Biochemist: The target is a replicative helicase loader/inhibitor from an uncultured Oscillibacter species, possibly just one domain of it, and the binder is a nanobody.

Target sequence: MTFEETGIIMDILKTAYPQFYSGPNAPDRVKTLRLWAEMFARDGVALVAAAVKALIESDSKGFPPHIGAVKEKLRFISGGNEITEAEAQCH

Starting nanobody: EVQLVESGGGLVQPGGSLRLSCVGSGRVISTSSVGWYRQAPGQEPEFLARILSIGIIIYADSVKGRFTISRDLAKSTVYLQMDYLKPEDTAVYYCNAFNSLTDLDAWGQGTQVTVSS

The two are predicted to dock like this:
Amino acid sequence: MTFEETGIIMDILKTAYPQFYSGPNAPDRVKTLRLWAEMFARDGVALVAAAVKALIESDSKGFPPHIGAVKEKLRFISGGNEITEAEAQCH
Amino acid sequence: EVQLVESGGGLVQPGGSLRLSCVGSGRVISTSSVGWYRQAPGQEPEFLARILSIGIIIYADSVKGRFTISRDLAKSTVYLQMDYLKPEDTAVYYCNAFNSLTDLDAWGQGTQVTVSS
Repeated sequence: MTFEETGIIMDILKTAYPQFYSGPNAPDRVKTLRLWAEMFARDGVALVAAAVKALIESDSKGFPPHIGAVKEKLRFISGGNEITEAEAQCH
Repeated sequence: EVQLVESGGGLVQPGGSLRLSCVGSGRVISTSSVGWYRQAPGQEPEFLARILSIGIIIYADSVKGRFTISRDLAKSTVYLQMDYLKPEDTAVYYCNAFNSLTDLDAWGQGTQVTVSS
């Protein structure tokens, strides 16, 4: 996803975890956007948002997902879709 | 300048329905993540629902299945359909627009919803 698209992911995180993103210990907004854009440069924003949403919905501890957790969730989603992509390739 | 105006609040009986509207100025509805919050007297604001600029929707567990967020980009409006209303849904309802790219965090003035027999 692009730097601009990363803003959408931050909107999700700020919605679900306002205390982590608005206090004196909140991460720098621009640095956070830049880091996530770099780490997910080859991932589509729709899939990244879906992964983040799923992790938020399963979170029982009240902590925002870190990048590694989102990467892991994307592998599960992509692995399921990869079979469908292979079938489409047969024509 | 970003402006958000809520409407559609009022008095309704338990079990009734209301549809709230949030009209946004300029392109705010299409370029921002727009959500609904509520606040009852003496309580902290509660998140209800948000629609992202790309159309992905998030609901709070407390309203899932009863409240529906939607938007009409042609009318620059985000809606909150509230069904099966209960007395505990009584609050001031606020529209909010986030855009973390531009550091936008804008609020409407709110609309009162009262659920009482």

Where does it sit?

Structural biologist: On a helical surface where the target's I8 and I12 form a hydrophobic patch beside D11, K14 and T15, with F3, E4 and R29 toward one end and A49 and K53 toward the other. The nanobody's CDR2 covers the patch, while CDR3 reaches D11 and R29. Numbering is sequential along each chain, not an antibody scheme. All structures here are computed, and every change in binding reflects how a prediction model rates the interface, not a measurement.

Biochemist: With the starting nanobody as the baseline, what does I58R do?

Structural biologist: It ranks far lower. I58 in CDR2 rests against the target's I12, and with arginine the model cannot place the nanobody reliably. A long, charged side chain probably suits that hydrophobic spot poorly.

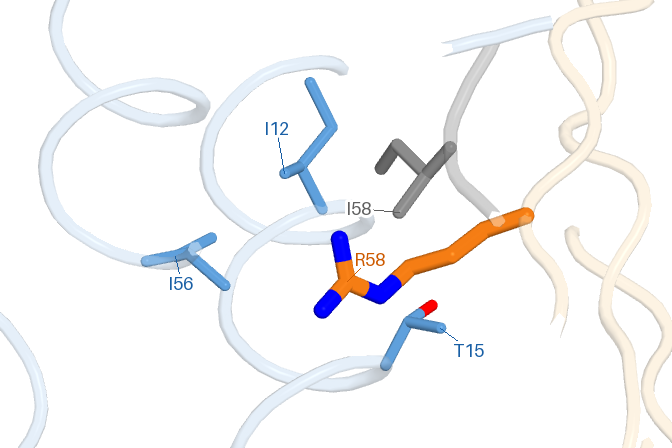
I58R near the target's I12, T15 and I56, with the old side chain gray, the new one orange and target residues blue. Here and below, any dashes link polar atoms that lie close in one sampled model; some don't hold up in repeat predictions, and the text doesn't count them.

Biochemist: What about S100T/D103Y, in CDR3?

Structural biologist: That mutant is expected to be a much weaker binder and has no dependable pose. In the baseline, S100 nestles against the target's G7 and M10, hydrogen bonds to D11, and uses its backbone to bond with D11 and R29. D103 forms a salt bridge with R29. Either mutation could upset this network.

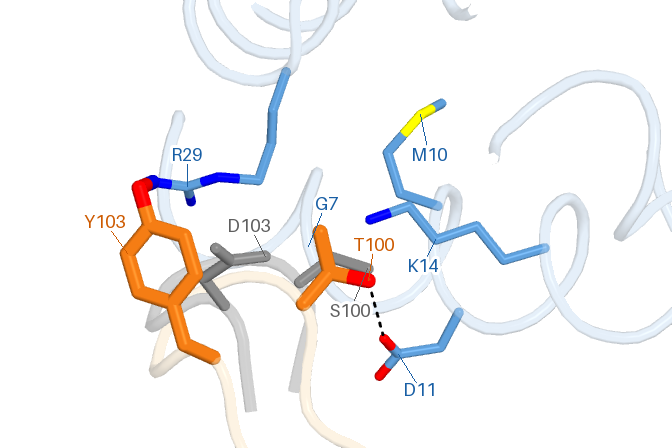
S100T/D103Y with the target's G7, M10, D11, K14 and R29.

Biochemist: And S33P/D103N?

Structural biologist: It comes out far behind in the prediction, with its placement uncertain. Proline removes the hydroxyl through which S33 in CDR1 bonds to the target's D11, while asparagine removes the charge facing R29. This pair alone cannot tell us which matters.

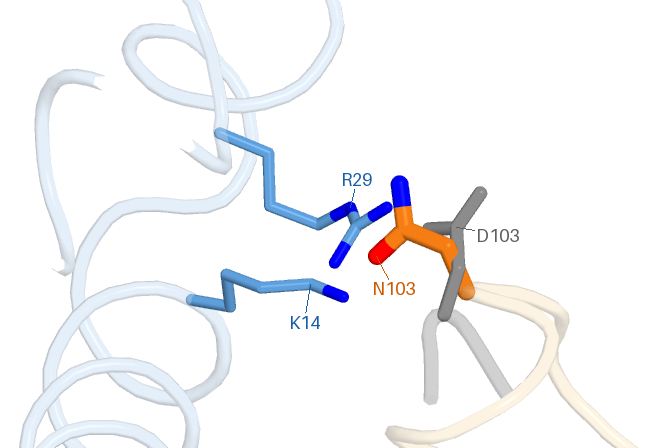
D103N laid onto the earlier design's pose, near the target's K14 and R29.

Biochemist: How does N99S/L101W fare?

Structural biologist: It is a much poorer predicted binder, with no trustworthy docking. N99 only grazes the target's D11, whereas L101 lies against F3 and E4 and makes a backbone hydrogen bond to R29. Tryptophan may be too bulky there, though its effect isn't separated from the serine's.

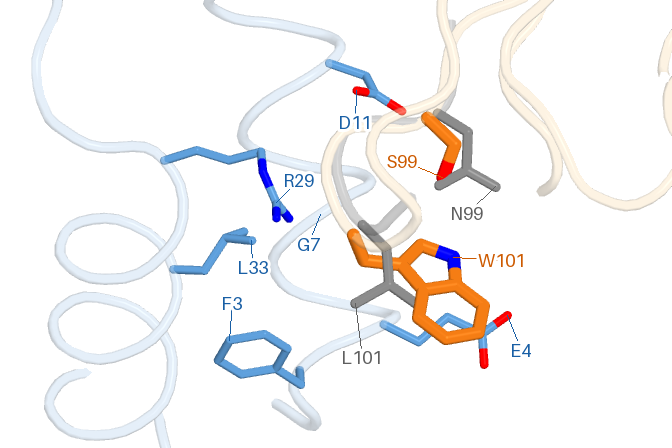
N99S/L101W with the target's F3, E4, G7, D11, R29 and L33.

Biochemist: What happens with L101D?

Structural biologist: The mutant ranks far lower, and no convincing complex emerges. Aspartate would take away the nonpolar contact with the target's F3 and put a negative charge near E4, either of which could be costly.

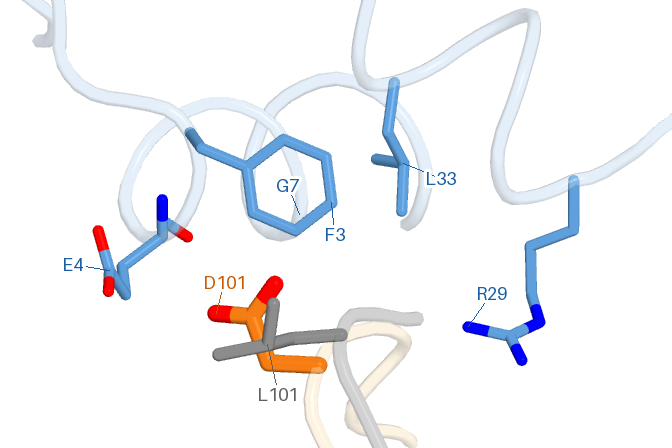
L101D laid onto the earlier design's pose, among the target's F3, E4, G7, R29 and L33.

Biochemist: Back in CDR2, what about I56L?

Structural biologist: It is expected to be a stronger binder and becomes the baseline. Isoleucine only brushes the target's A46, A49 and K53, while leucine settles against A49 and K53. Branching farther from the backbone seems to put the same nonpolar bulk where it can reach that helix.

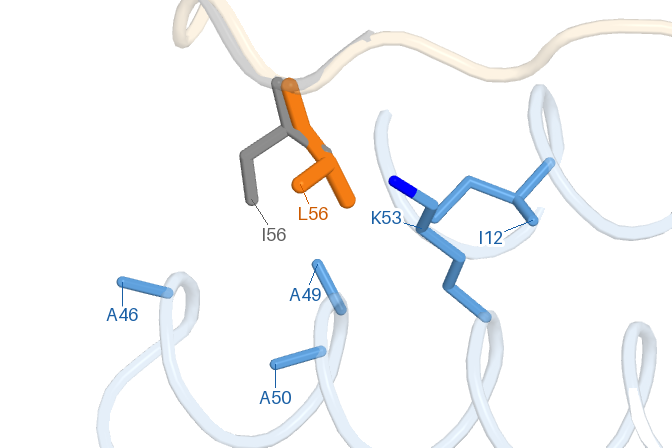
I56L with the target's I12, A46, A49, A50 and K53.

Biochemist: On that baseline, what does D103N do by itself?

Structural biologist: It ranks about level, so D103 stays. Asparagine remains against the target's R29 and trades the salt bridge for a hydrogen bond, so a similarly sized polar group appears sufficient. That makes proline the likelier cause of the S33P/D103N result, although the baseline differed.

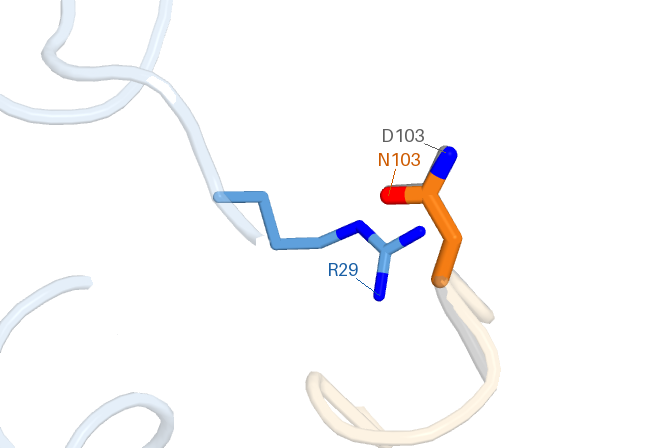
D103N beside the target's R29.

Biochemist: And S100D?

Structural biologist: It falls far behind in the prediction and yields no reliable pose. Serine fits close to the target's G7 and M10 while bonding to D11. Aspartate would bring more bulk and set one carboxylate beside another, so crowding and repulsion are both plausible.

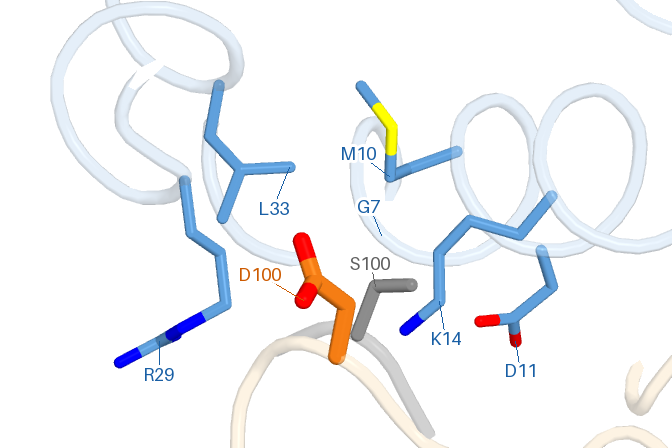
S100D laid onto the earlier design's pose, with the target's G7, M10, D11, K14, R29 and L33.

Biochemist: What about D103Y alone?

Structural biologist: This is a much poorer predicted binder. Tyrosine still touches the target's R29, but the salt bridge goes, as do the backbone bonds from S100 and L101 to R29 and the contact of F98 with the target's K14. A salt bridge gained between framework K64 and the target's E57 doesn't compensate. Since asparagine is tolerated, I suspect the large ring unsettles CDR3. It could also account for S100T/D103Y, leaving threonine's effect unknown.

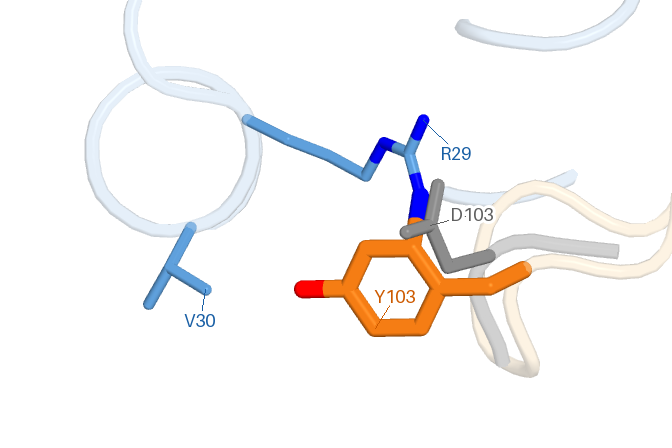
D103Y with the target's R29 and V30.

Biochemist: How does L52R/I54T come out?

Structural biologist: Far behind in the prediction, without a credible placement. In CDR2, L52 covers the target's I8 and I12, and I54 also leans on I8. Charged and polar replacements presumably match this greasy patch badly, but I can't divide the loss between them.

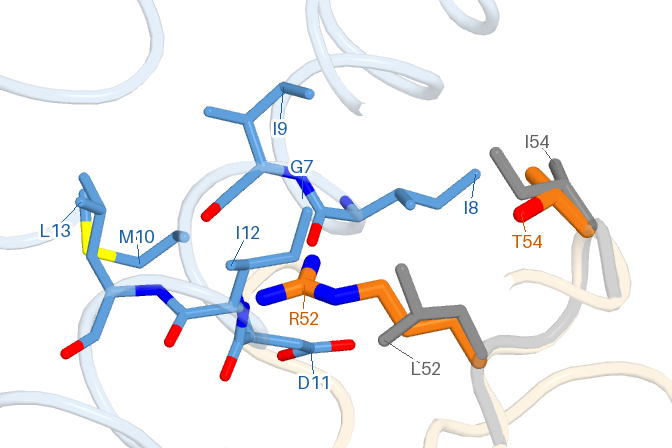
L52R/I54T laid onto the earlier design's pose, along the target's G7 through L13.

Biochemist: What does I58L/F98M do?

Structural biologist: It ranks higher, and both mutations join I56L in the baseline. L58 keeps the contact with the target's I12 and adds T15 and K53. In CDR3, M98 lies against D11 and K14, as phenylalanine did. Leucine's wider contact is a possible explanation, but flexible methionine might also fit better, and neither appears alone.

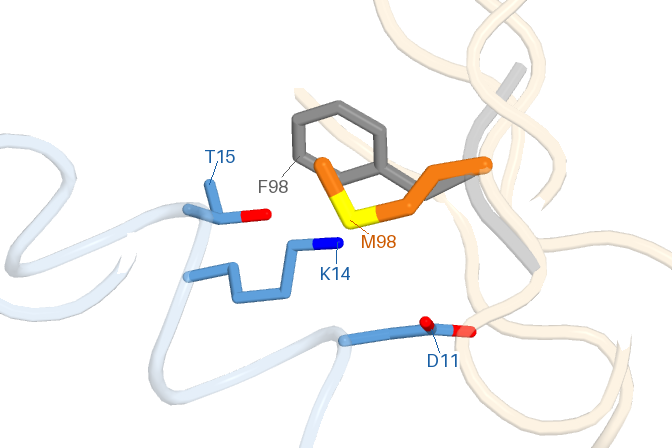
F98M with the target's D11, K14 and T15.

Biochemist: And R50S?

Structural biologist: A weaker binder is expected. R50 in CDR2 lies against the target's T15 and hydrogen bonds to it, whereas serine hardly reaches it. Although serine is polar, it is apparently too short to do the job.

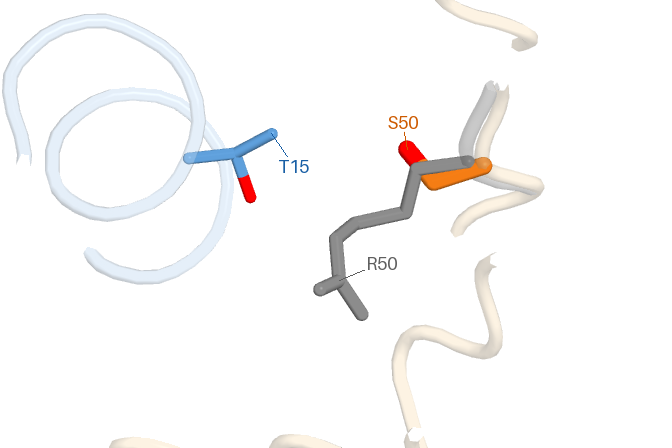
R50S near the target's T15.

Biochemist: What about I57V/N99K?

Structural biologist: The prediction is essentially unchanged, and neither mutation is kept. Position 57 bonds to the target's K53 through its backbone, which valine preserves. K99, like asparagine, only skims D11 and forms no salt bridge. Neither side chain seems to contribute much, though opposing effects could cancel.

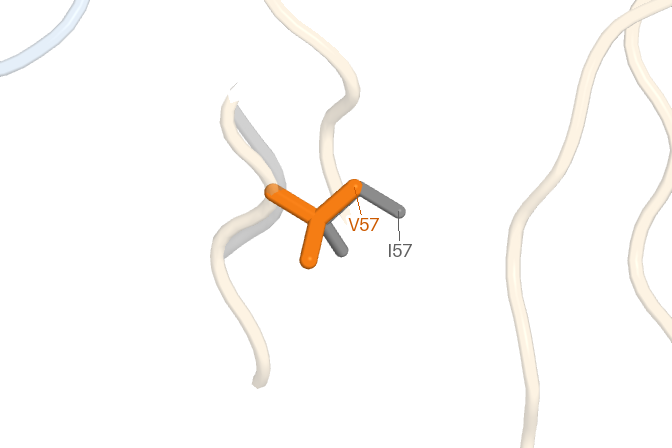
I57V, with no target residue close enough to be drawn.

Biochemist: How does L101K compare?

Structural biologist: It ranks lower. Lysine gains a salt bridge with the target's E4 and keeps the backbone bond to R29, but loses contact with F3. Taken with L101D, this suggests that leucine's nonpolar contact is worth more here than a charge of either sign.

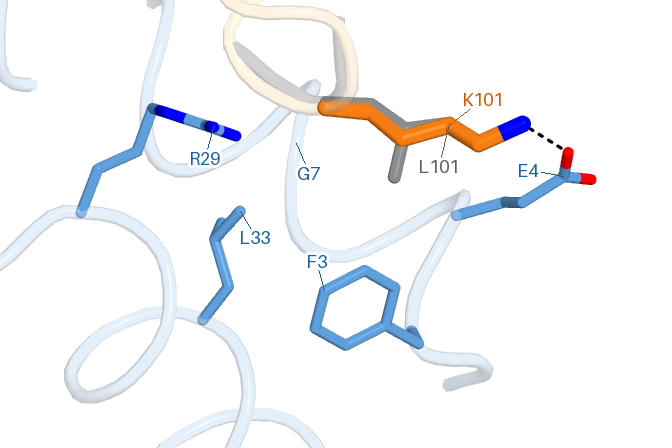
L101K with the target's F3, E4, G7, R29 and L33.

Biochemist: And I54V?

Structural biologist: That is a poorer predicted binder. Valine touches the target's I8 just as isoleucine does, so the contacts don't explain the drop. The smaller side chain may simply fill the space less well.

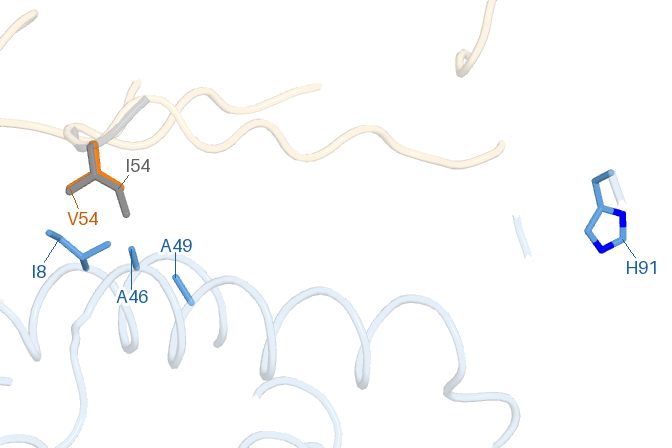
I54V with the target's I8, A46, A49 and H91.

Biochemist: What does S53E do?

Structural biologist: It ranks about the same, so the baseline stands. S53 in CDR2 has only a glancing contact with the target's I8. Glutamate brings a like charge near D11, and the hydrogen bond from S33 to D11 disappears. Why that costs so little isn't evident from the contacts.

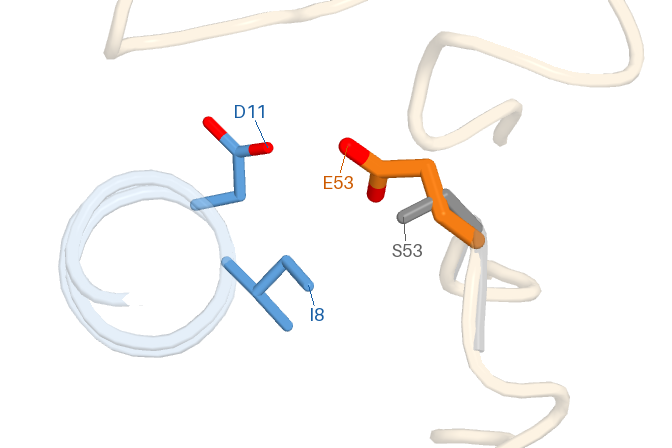
S53E near the target's I8 and D11.

Biochemist: Which design is best overall?

Structural biologist: The one carrying I56L/I58L/F98M. It ranks far above the starting nanobody, and its interface is predicted with confidence.

Final nanobody: EVQLVESGGGLVQPGGSLRLSCVGSGRVISTSSVGWYRQAPGQEPEFLARILSIGLILYADSVKGRFTISRDLAKSTVYLQMDYLKPEDTAVYYCNAMNSLTDLDAWGQGTQVTVSS

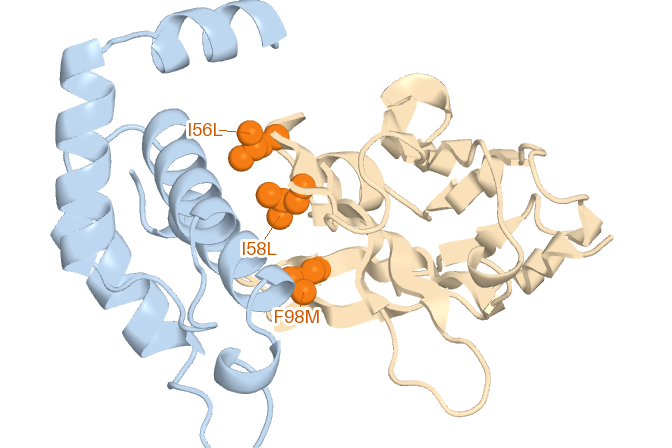
The final complex, with the target pale blue, the binder pale orange and side chains that differ from the start shown as orange spheres.

Biochemist: So what does this target want from a binder?

Structural biologist: The predictions favor close nonpolar packing from CDR2: L52 and I54 over the target's I8 and I12 patch, L56 against A49 and K53, and L58 across I12, T15 and K53. Shape counts, since moving a branch or trimming a carbon can shift the ranking. At the target's T15 they favor the long, hydrogen-bonding R50, with framework F47 alongside.

In CDR3, they favor a small S100 bonding to the target's D11, which S33 also contacts, and a hydrophobic L101 against F3. Position 103 suits a compact polar residue, aspartate or asparagine, that engages the target's R29 and leaves the loop's backbone bonds intact. M98 fits against D11 and K14, though its own benefit is unresolved, and binder positions 53, 57 and 99 look more permissive.

The changes to avoid are arginine at 58, aspartate at 100, charge at 101, tyrosine at 103, and shorter side chains at 50 or 54. Proline at 33, tryptophan at 101 and polar replacements at 52 and 54 are also suspect, though they appear only in pairs. In these predictions, a new salt bridge does not make up for lost packing or a disturbed loop.